Mutating a minibinder against a goby DUF4430 domain-containing protein

The target is a DUF4430 domain-containing protein from Gobiidae, possibly a single domain of it.

Target sequence: MTPTIVFLLLPLLLLPEVRTKEYEFVPIEIKVVNSVKDTPAETFGASVVKGGILLGAMRRLMSSNIGFKFSIQEDEHFGPFLESVNGLSGSDRDHTYWELLVKTPTGETIRLDAGIGCYVPKAHEQIILNFNKW

Starting binder sequence: MSEEEEELLDELEKALRFGRPKEASKVAEELEELIKDNPELLRNFKKVIRVYRGAQGNFGAKKLMELLRALFENADNLSEEKVEEIFEEVESQ

Here is the predicted structure of the unmutated complex.
């Protein structure tokens, strides 16, 4: 094989790279709490793409098969609602729902003002999925 | 804003807060029917809901409800300039 043939193949390899974009990930925790039955809480390490939404982090965590599963109910007007976590579903009859909270890195716990389809977590936040009554 | 409109907006906020999507959509449809004869209000009502649904980032239910209430409070004066003013005011918070 002559050096000329190898040299002609190199320009094809030097075409503008189509690289898989490396996403910047933000570390978070997801904590599952049952305030109705006082079962032990479960805490999961998770990540979200920087600027990404909570739903994406939850889907990535579920895909990791470490014991976190959830379901959503899509609404035509308002998008995805958290329906169940690990087989436990909210119920209009029982007045139960999955409440969304965040514990900030400084320790303050506040209610989210957005659903899982809109909230953008900050680094080192603990997202709390709390099964609660209303 | 009418008493009926205010009650339905409160019901919408509760339904969103407690994760009740069927109730939220039902109330939204009742609001649409109630305001059907005000085309500027109806169009902006639907626009705000669509923006919230498709928004990436920090556009949460609190801001959704603030925008909706501001639209209803200004229902008789919804020029393009007024709507822009409403969005800017809520976004600045």
């Amino acid at each position: 094989m002559t050096p000329t043939i190898v040299f002609l193949l190199l320009p094809l390899l030097l075409l503008p790279e189509v690289r898989t974009k490396e996403y910047e990930f933000v570390p978070i925790e997801i904590k599952v709490v049952n305030s109705v039955k006082d079962t032990p809480a479960e805490t999961f390490g998770a990540s979200v793409v920087k600027g990404g939404i909570l739903l994406g982090a939850m889907r990535r965590l579920m895909s990791s098969n470490i014991g976190f599963k959830f379901s959503i109910q899509e609404d035509e007007h308002f998008g995805p609602f958290l329906e169940s976590v690990n087989g436990l579903s909210g119920s209009d009859r029982d007045h139960t729902y999955w409440e969304l909270l965040v514990k900030t890195p400084t320790g303050e716990t506040i209610r989210l003002d957005a659903g899982i389809g809109c909230y953008v977590p900050k680094a080192h936040e603990q997202i709390i999925l709390n099964f609660n009554k209303w | 804003m009418s008493e009926e409109e205010e009650e339905l907006l409160d019901e919408l906020e509760k339904a969103l807060r407690f994760g009740r999507p069927k109730e939220a959509s039902k109330v939204a449809e009742e609001l649409e029917e109630l305001i059907k004869d005000n085309p500027e209000l109806l169009r902006n009502f639907k626009k705000v809901i669509r923006v919230y649904r498709g928004a990436q980032g920090n556009f949460g239910a609190k801001k959704l409800m603030e925008l909706l209430r501001a639209l209803f409070e200004n229902a008789d004066n919804l020029s393009e300039e007024k709507v822009e003013e409403i969005f800017e005011e809520v976004e600045s918070q």

All structures and binding effects here are computed, not measured, and may be mistaken.

Problem 1. The starting binder is the first baseline. Its F18, in helix 1, rests against Y97 and W134 of the target. What does F18→D do?

Solution. Predicted affinity falls sharply, and the candidate has no reliable bound pose. A small, charged aspartate is probably a poor substitute for a ring lying against aromatic side chains.

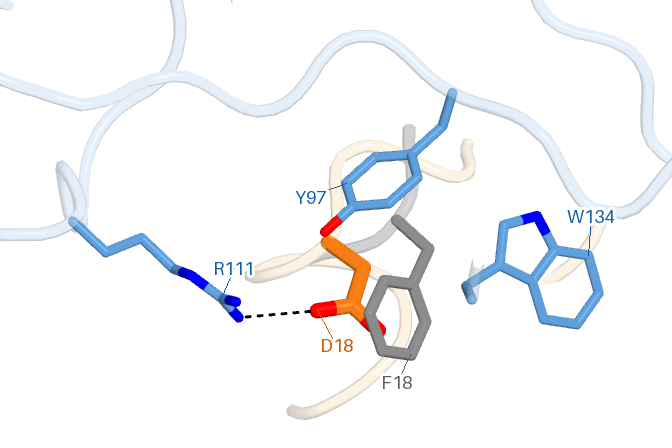
F18→D beside the target's Y97, R111 and W134, with the old side chain gray, the new one orange and target residues blue. Here and below, any dashes link polar atoms that lie close in one sampled model; some don't hold up in repeat predictions, and the text doesn't count them.

Problem 2. Binder A61, at the start of helix 4, makes a backbone hydrogen bond with the target's D113. How does A61→P fare?

Solution. Predicted affinity rises, and P61 enters the baseline. The hydrogen bond is gone, but proline sits against target D113 and A114, while binder Y52 gains contact with target F78. The added packing, or a stiffer start to the helix, may outweigh the lost bond.

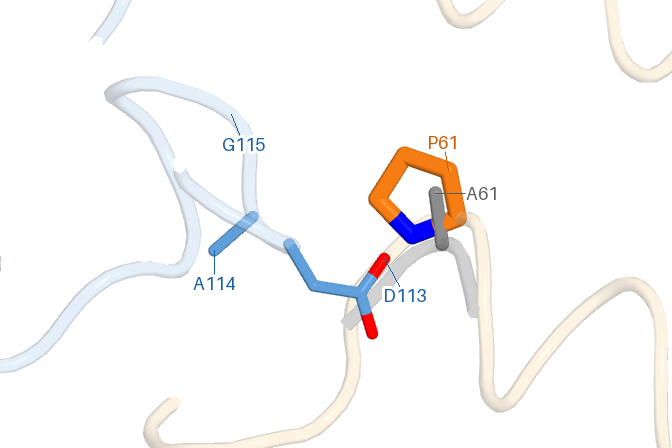
A61→P with target residues D113, A114 and G115.

Problem 3. In helix 3, binder R53 forms a salt bridge with target E74, hydrogen-bonds to the E76 backbone and touches E76 and G79. What follows from R53→E?

Solution. There is a steep fall in predicted affinity, and no convincing complex emerges. The mutation puts a negative charge beside the target's acidic E74, D75 and E76, so repulsion probably replaces attraction.

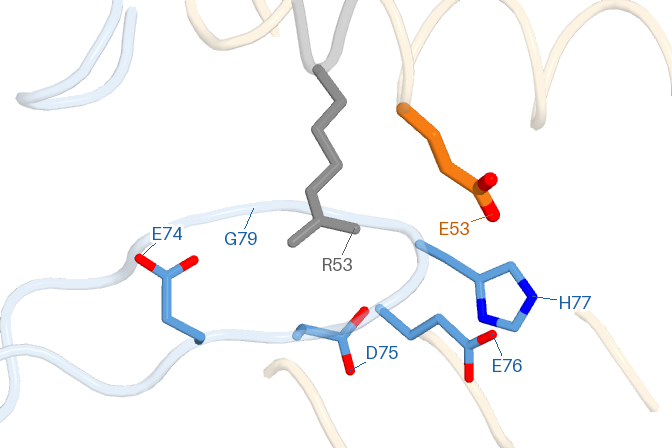
R53→E near target residues E74 to H77 and G79.

Problem 4. Binder A28, in helix 2, touches the target's H77 and F78. What is the effect of A28→Y?

Solution. Predicted affinity rises, so Y28 joins P61 in the baseline. Tyrosine meets the same partners, and its ring likely covers more of them than a methyl group can. The gain comes even though binder E29 loses touch with target H77, and P61 with target A114.

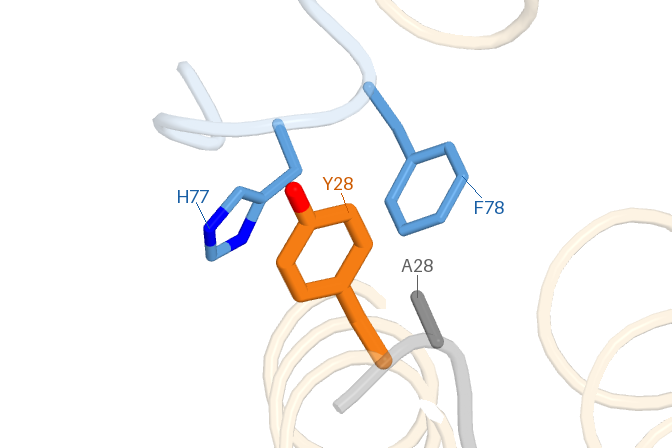
A28→Y next to the target's H77 and F78.

Problem 5. Binder I49 lies against the same H77 and F78 from helix 3. How does I49→N compare?

Solution. Predicted affinity falls, and I49 stays. Asparagine hydrogen-bonds to the target's H77 backbone, and binder E29 and R53 pick up contacts nearby, but position 49 no longer packs against the rings. The polar bond apparently cannot make up for isoleucine's nonpolar fit.

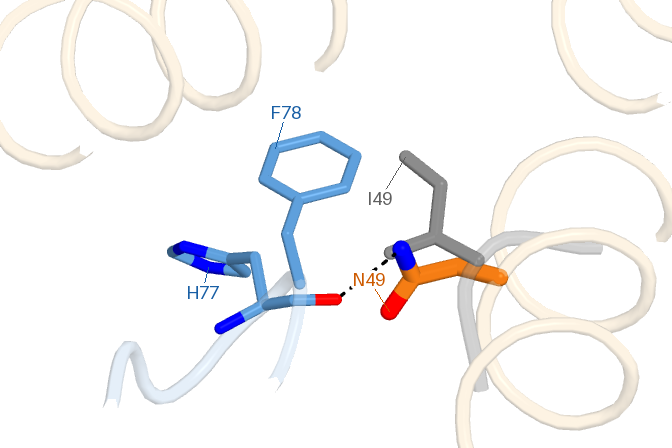
I49→N with H77 and F78 of the target.

Problem 6. A55, in a binder loop, only grazes target G117 and C118. What happens with A55→R?

Solution. Predicted affinity is about level, and the baseline is kept. Arginine brushes those residues just as lightly, which suggests that its extra length and charge find no partner.

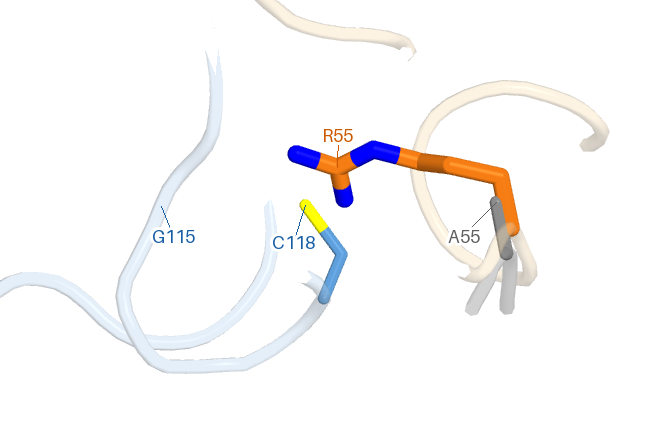
A55→R near the target's G115 and C118.

Problem 7. A candidate combines F18→D with G60→D. Binder F18 contacts target Y97 and W134, while the loop residue G60 shares a backbone hydrogen bond with target D113. What is the result?

Solution. Predicted affinity falls far below the baseline, with no trustworthy pose. F18→D did this alone in an earlier background and could account for the whole loss, so the effect of G60→D remains unknown.

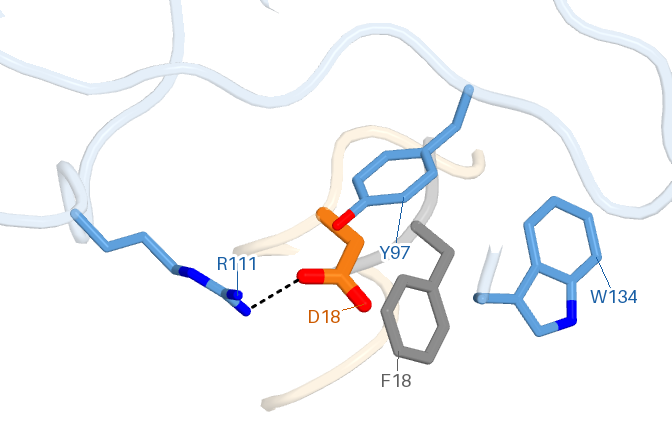
F18→D with target residues Y97, R111 and W134.

Problem 8. Binder A24, in helix 2, sits against the target's F78. What does A24→K do?

Solution. Predicted affinity falls steeply, and the binder cannot be placed with confidence. A long, charged lysine probably has no room where alanine fits close to the ring.

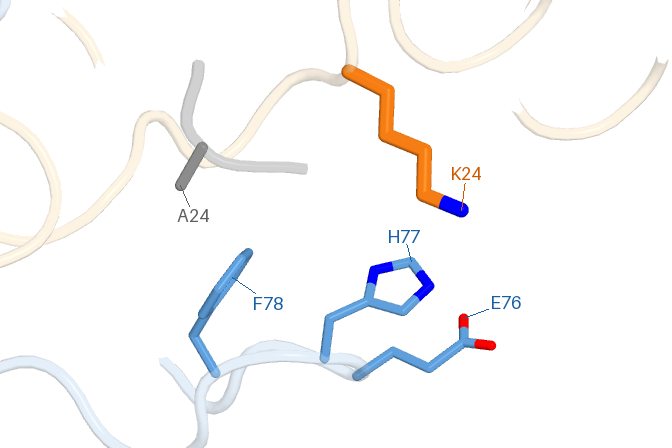
A24→K laid onto the baseline's pose, with target E76, H77 and F78.

Problem 9. Binder F18 still lies against target Y97 and W134. How does F18→L fare?

Solution. The fall in predicted affinity is large. Leucine reaches both residues, so the contacts alone do not explain it. Taken with the aspartate result, this suggests that the site needs the size or flat shape of a ring, and that being hydrophobic is not enough.

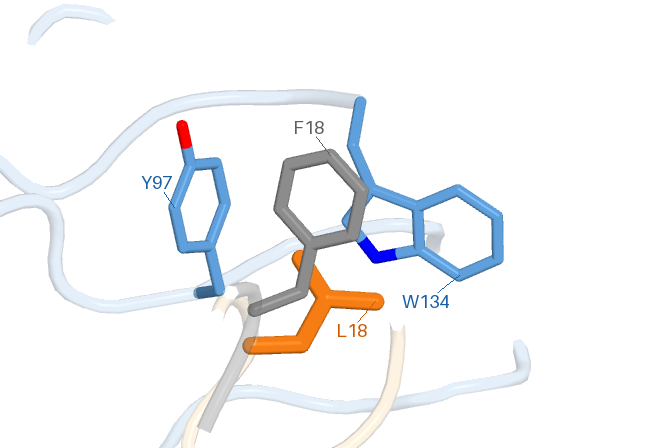
F18→L against the target's Y97 and W134.

Problem 10. The binder's loop residue R20 forms a salt bridge with target D92 and lies against both D92 and W134. What follows from R20→A?

Solution. Predicted affinity falls sharply. Alanine only skims target F81 and D92, leaving neither the salt bridge nor the contact with W134. Arginine's charge and reach may both matter, but this mutation removes them together.

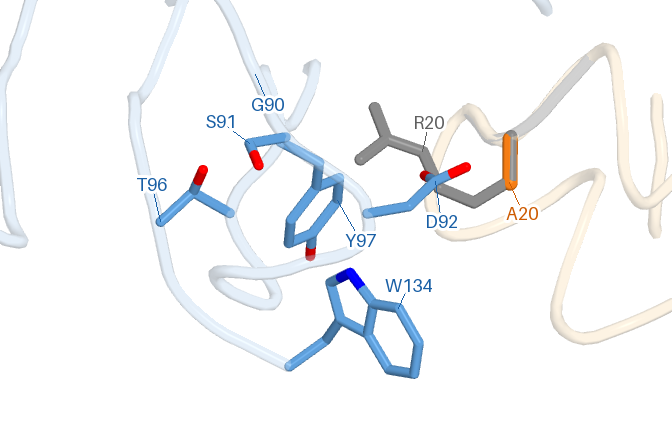
R20→A among target residues including D92, Y97 and W134.

Problem 11. Binder I49 touches target H77 and F78. What is the effect of I49→L?

Solution. With leucine, predicted affinity falls. It keeps the same partners, while binder E29 regains target H77 and binder L16 loses target F81. Since asparagine also does worse, isoleucine's particular branched shape may be what suits this spot.

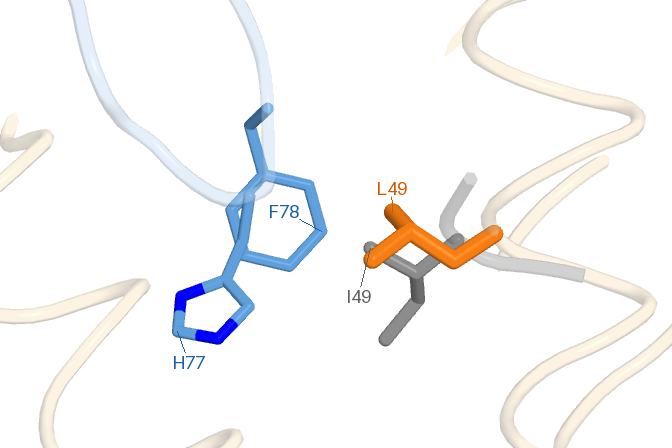
I49→L beside target H77 and F78.

Problem 12. Binder A24 touches target F78, and Y28 touches H77 and F78. What do A24→S and Y28→W do together?

Solution. Predicted affinity falls a long way, and no dependable pose is found. Serine adds polarity beside F78 and tryptophan adds bulk. Either could upset the fit, and neither is tested alone.

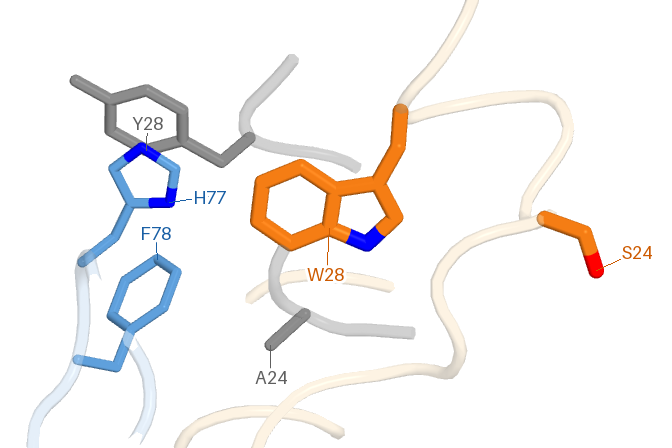
Y28→W and A24→S laid onto the baseline's pose, with target H77 and F78.

Problem 13. In helix 1, binder R17 touches the target's R111, bringing like charges close. How does R17→Y compare?

Solution. Predicted affinity falls, and R17 is retained. Tyrosine removes the like-charge pairing, and a backbone hydrogen bond to R111 appears, but the packing against R111 is lost. That packing may be worth more than the repulsion costs, as arginines can stack against each other.

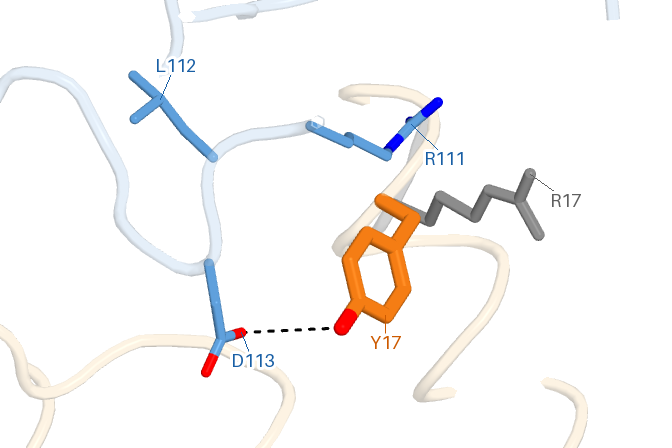
R17→Y with the target's R111, L112 and D113.

Problem 14. Binder F18 meets target Y97 and W134, and Y28 meets H77 and F78. What happens with F18→V plus Y28→L?

Solution. A large fall in predicted affinity follows, without a credible bound structure. The other F18 replacements make valine a likely cause, but the contribution of Y28→L cannot be separated out.

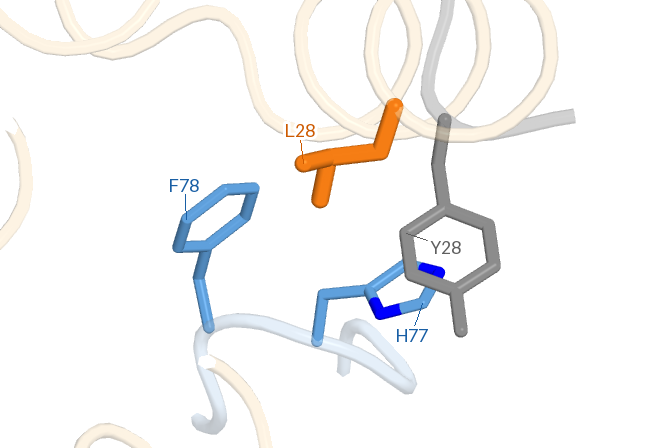
Y28→L beside target residues H77 and F78.

Problem 15. The binder's G19, in the loop after helix 1, makes only slight contact with target F81. What does G19→M do?

Solution. Predicted affinity falls sharply, and the binding pose becomes uncertain. So faint a contact does not explain the loss. The loop may need a backbone shape that favors glycine, or may lack space for a side chain, and a change here could displace the neighboring F18 and R20.

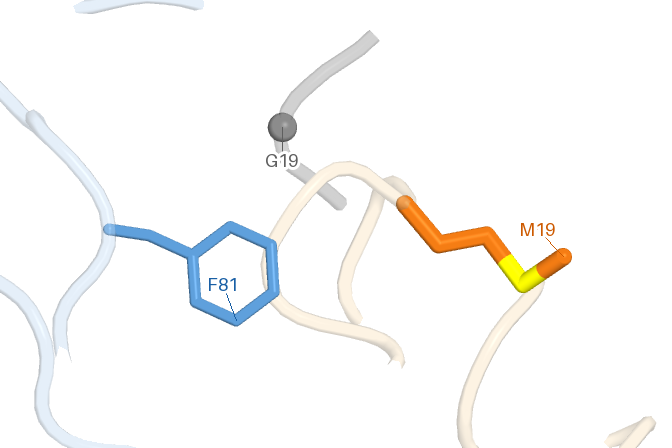
G19→M laid onto the baseline's pose, near target F81.

Problem 16. Binder A24 remains against target F78. How does A24→N fare?

Solution. Predicted affinity again falls steeply, with no reliable pose. Asparagine is shorter than lysine and uncharged, yet still larger and more polar than alanine. Every candidate altered at 24 is consistent with a tight, nonpolar site.

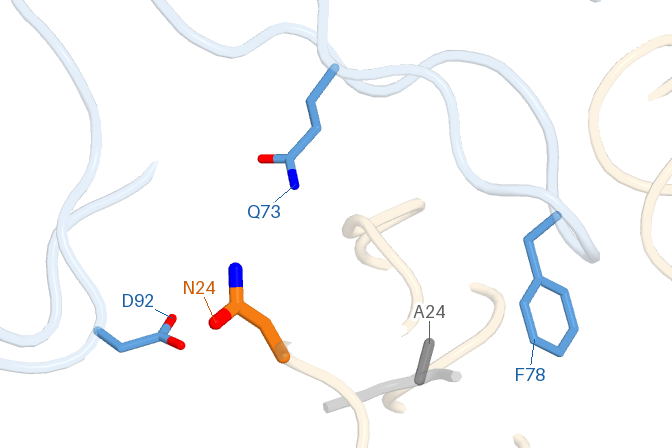
A24→N laid onto the baseline's pose, with target Q73, F78 and D92.

Problem 17. Binder P21, at the start of helix 2, touches target Q73, D75 and F81, and P61 touches D113. What follows from P21→R with P61→Q?

Solution. Predicted affinity rises, and both mutations join Y28 in the baseline. R21 keeps proline's partners and adds a hydrogen bond to Q73 and a salt bridge with D75. Q61 stays against D113 and restores backbone hydrogen bonding to it. Around target F78, binder R53 gains contact and L64 loses it. The new polar bonds plausibly explain the gain, but neither mutation can be credited alone.

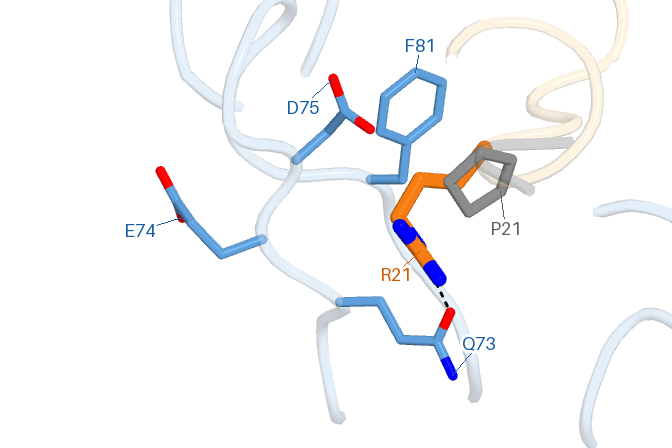
P21→R with target residues Q73, E74, D75 and F81.

Problem 18. In this baseline, binder R17 still lies against the like-charged R111 of the target. What is the effect of R17→M?

Solution. Predicted affinity falls sharply. Methionine hardly reaches target Y97 and R111, and binder R20 packs less closely with target D92. As with tyrosine, giving up the close contact with R111 seems to cost more than removing the charge saves.

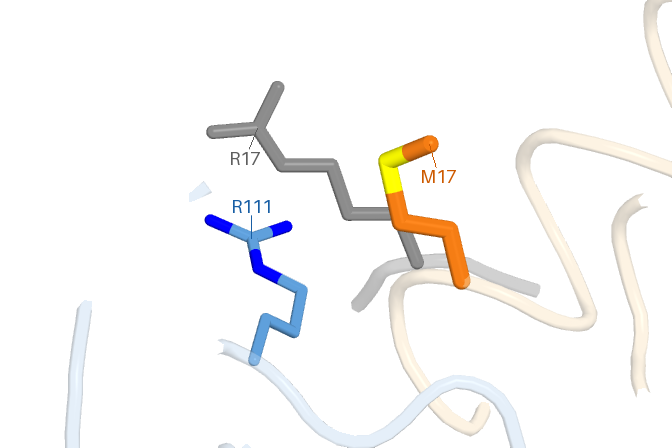
R17→M beside the target's R111.

Problem 19. Binder L16, in helix 1, contacts target F78 and F81. R53 forms a salt bridge with target E74, bonds to the E76 backbone and touches F78 and G79. What do L16→I and R53→K do together?

Solution. Predicted affinity holds roughly steady, and the baseline stands. I16 keeps F78 but loses F81. K53 loses the salt bridge, keeps the backbone bond and lies against E76, H77 and G79. Compared with R53→E, this suggests that positive charge near the acidic stretch matters more than that particular bridge, though the paired mutations could offset each other.

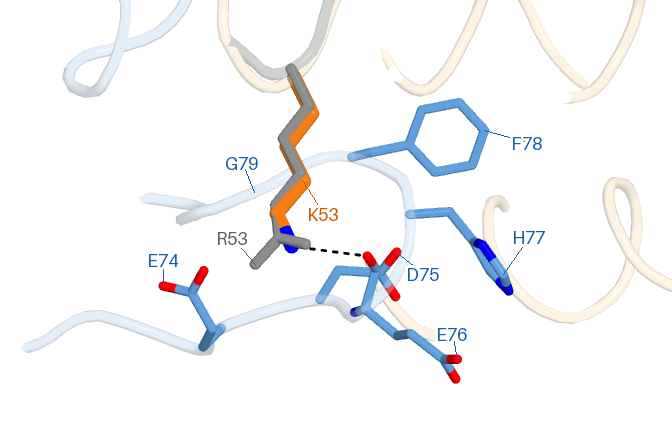
R53→K with target residues E74 to G79.

The best design overall is the candidate from Problem 17, which differs from the start by P21→R, A28→Y and A61→Q. Its predicted affinity is far higher than the starting binder's, and its interface is modelled with confidence.

Final binder sequence: MSEEEEELLDELEKALRFGRRKEASKVYEELEELIKDNPELLRNFKKVIRVYRGAQGNFGQKKLMELLRALFENADNLSEEKVEEIFEEVESQ

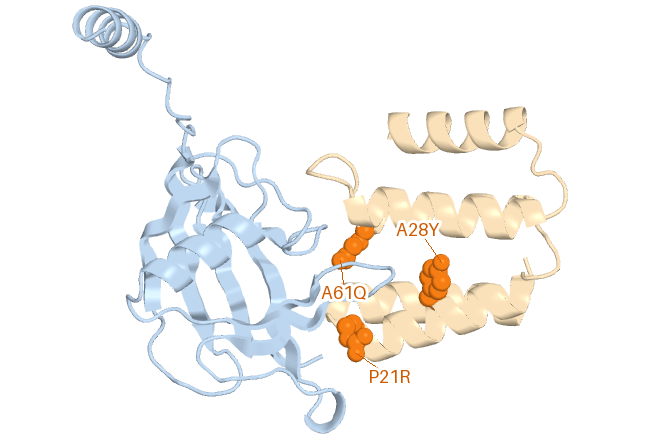
The final complex, with the target pale blue, the binder pale orange and the side chains that differ from the start as orange spheres.

The predictions favor a binder that surrounds the target's F78 with closely fitting, largely nonpolar side chains, here L12, L16, A24, Y28, I49 and Y52. They prefer small alanine at binder position 24, tyrosine over alanine at 28 and isoleucine at 49, with the last two also covering target H77. Against target Y97 and W134, they favor phenylalanine at 18, followed by glycine at 19.

Around these patches, the predictions favor positive binder residues facing the target's acids: R20 at D92, arginine or perhaps lysine at 53 near E74 and E76, and R21 at D75, although R21 is tested only alongside Q61. Binder R17 is preferred beside target R111 despite the shared charge. Position 61 can meet target D113 through either proline packing or glutamine with backbone hydrogen bonds, while arginine at 55 adds nothing evident.

The changes to avoid, on these predictions, are losing the ring at 18, adding a bulky side chain at 19, putting larger or polar residues at 24, trading away I49, replacing R17 or R20 with uncharged residues, and placing a negative charge at 53.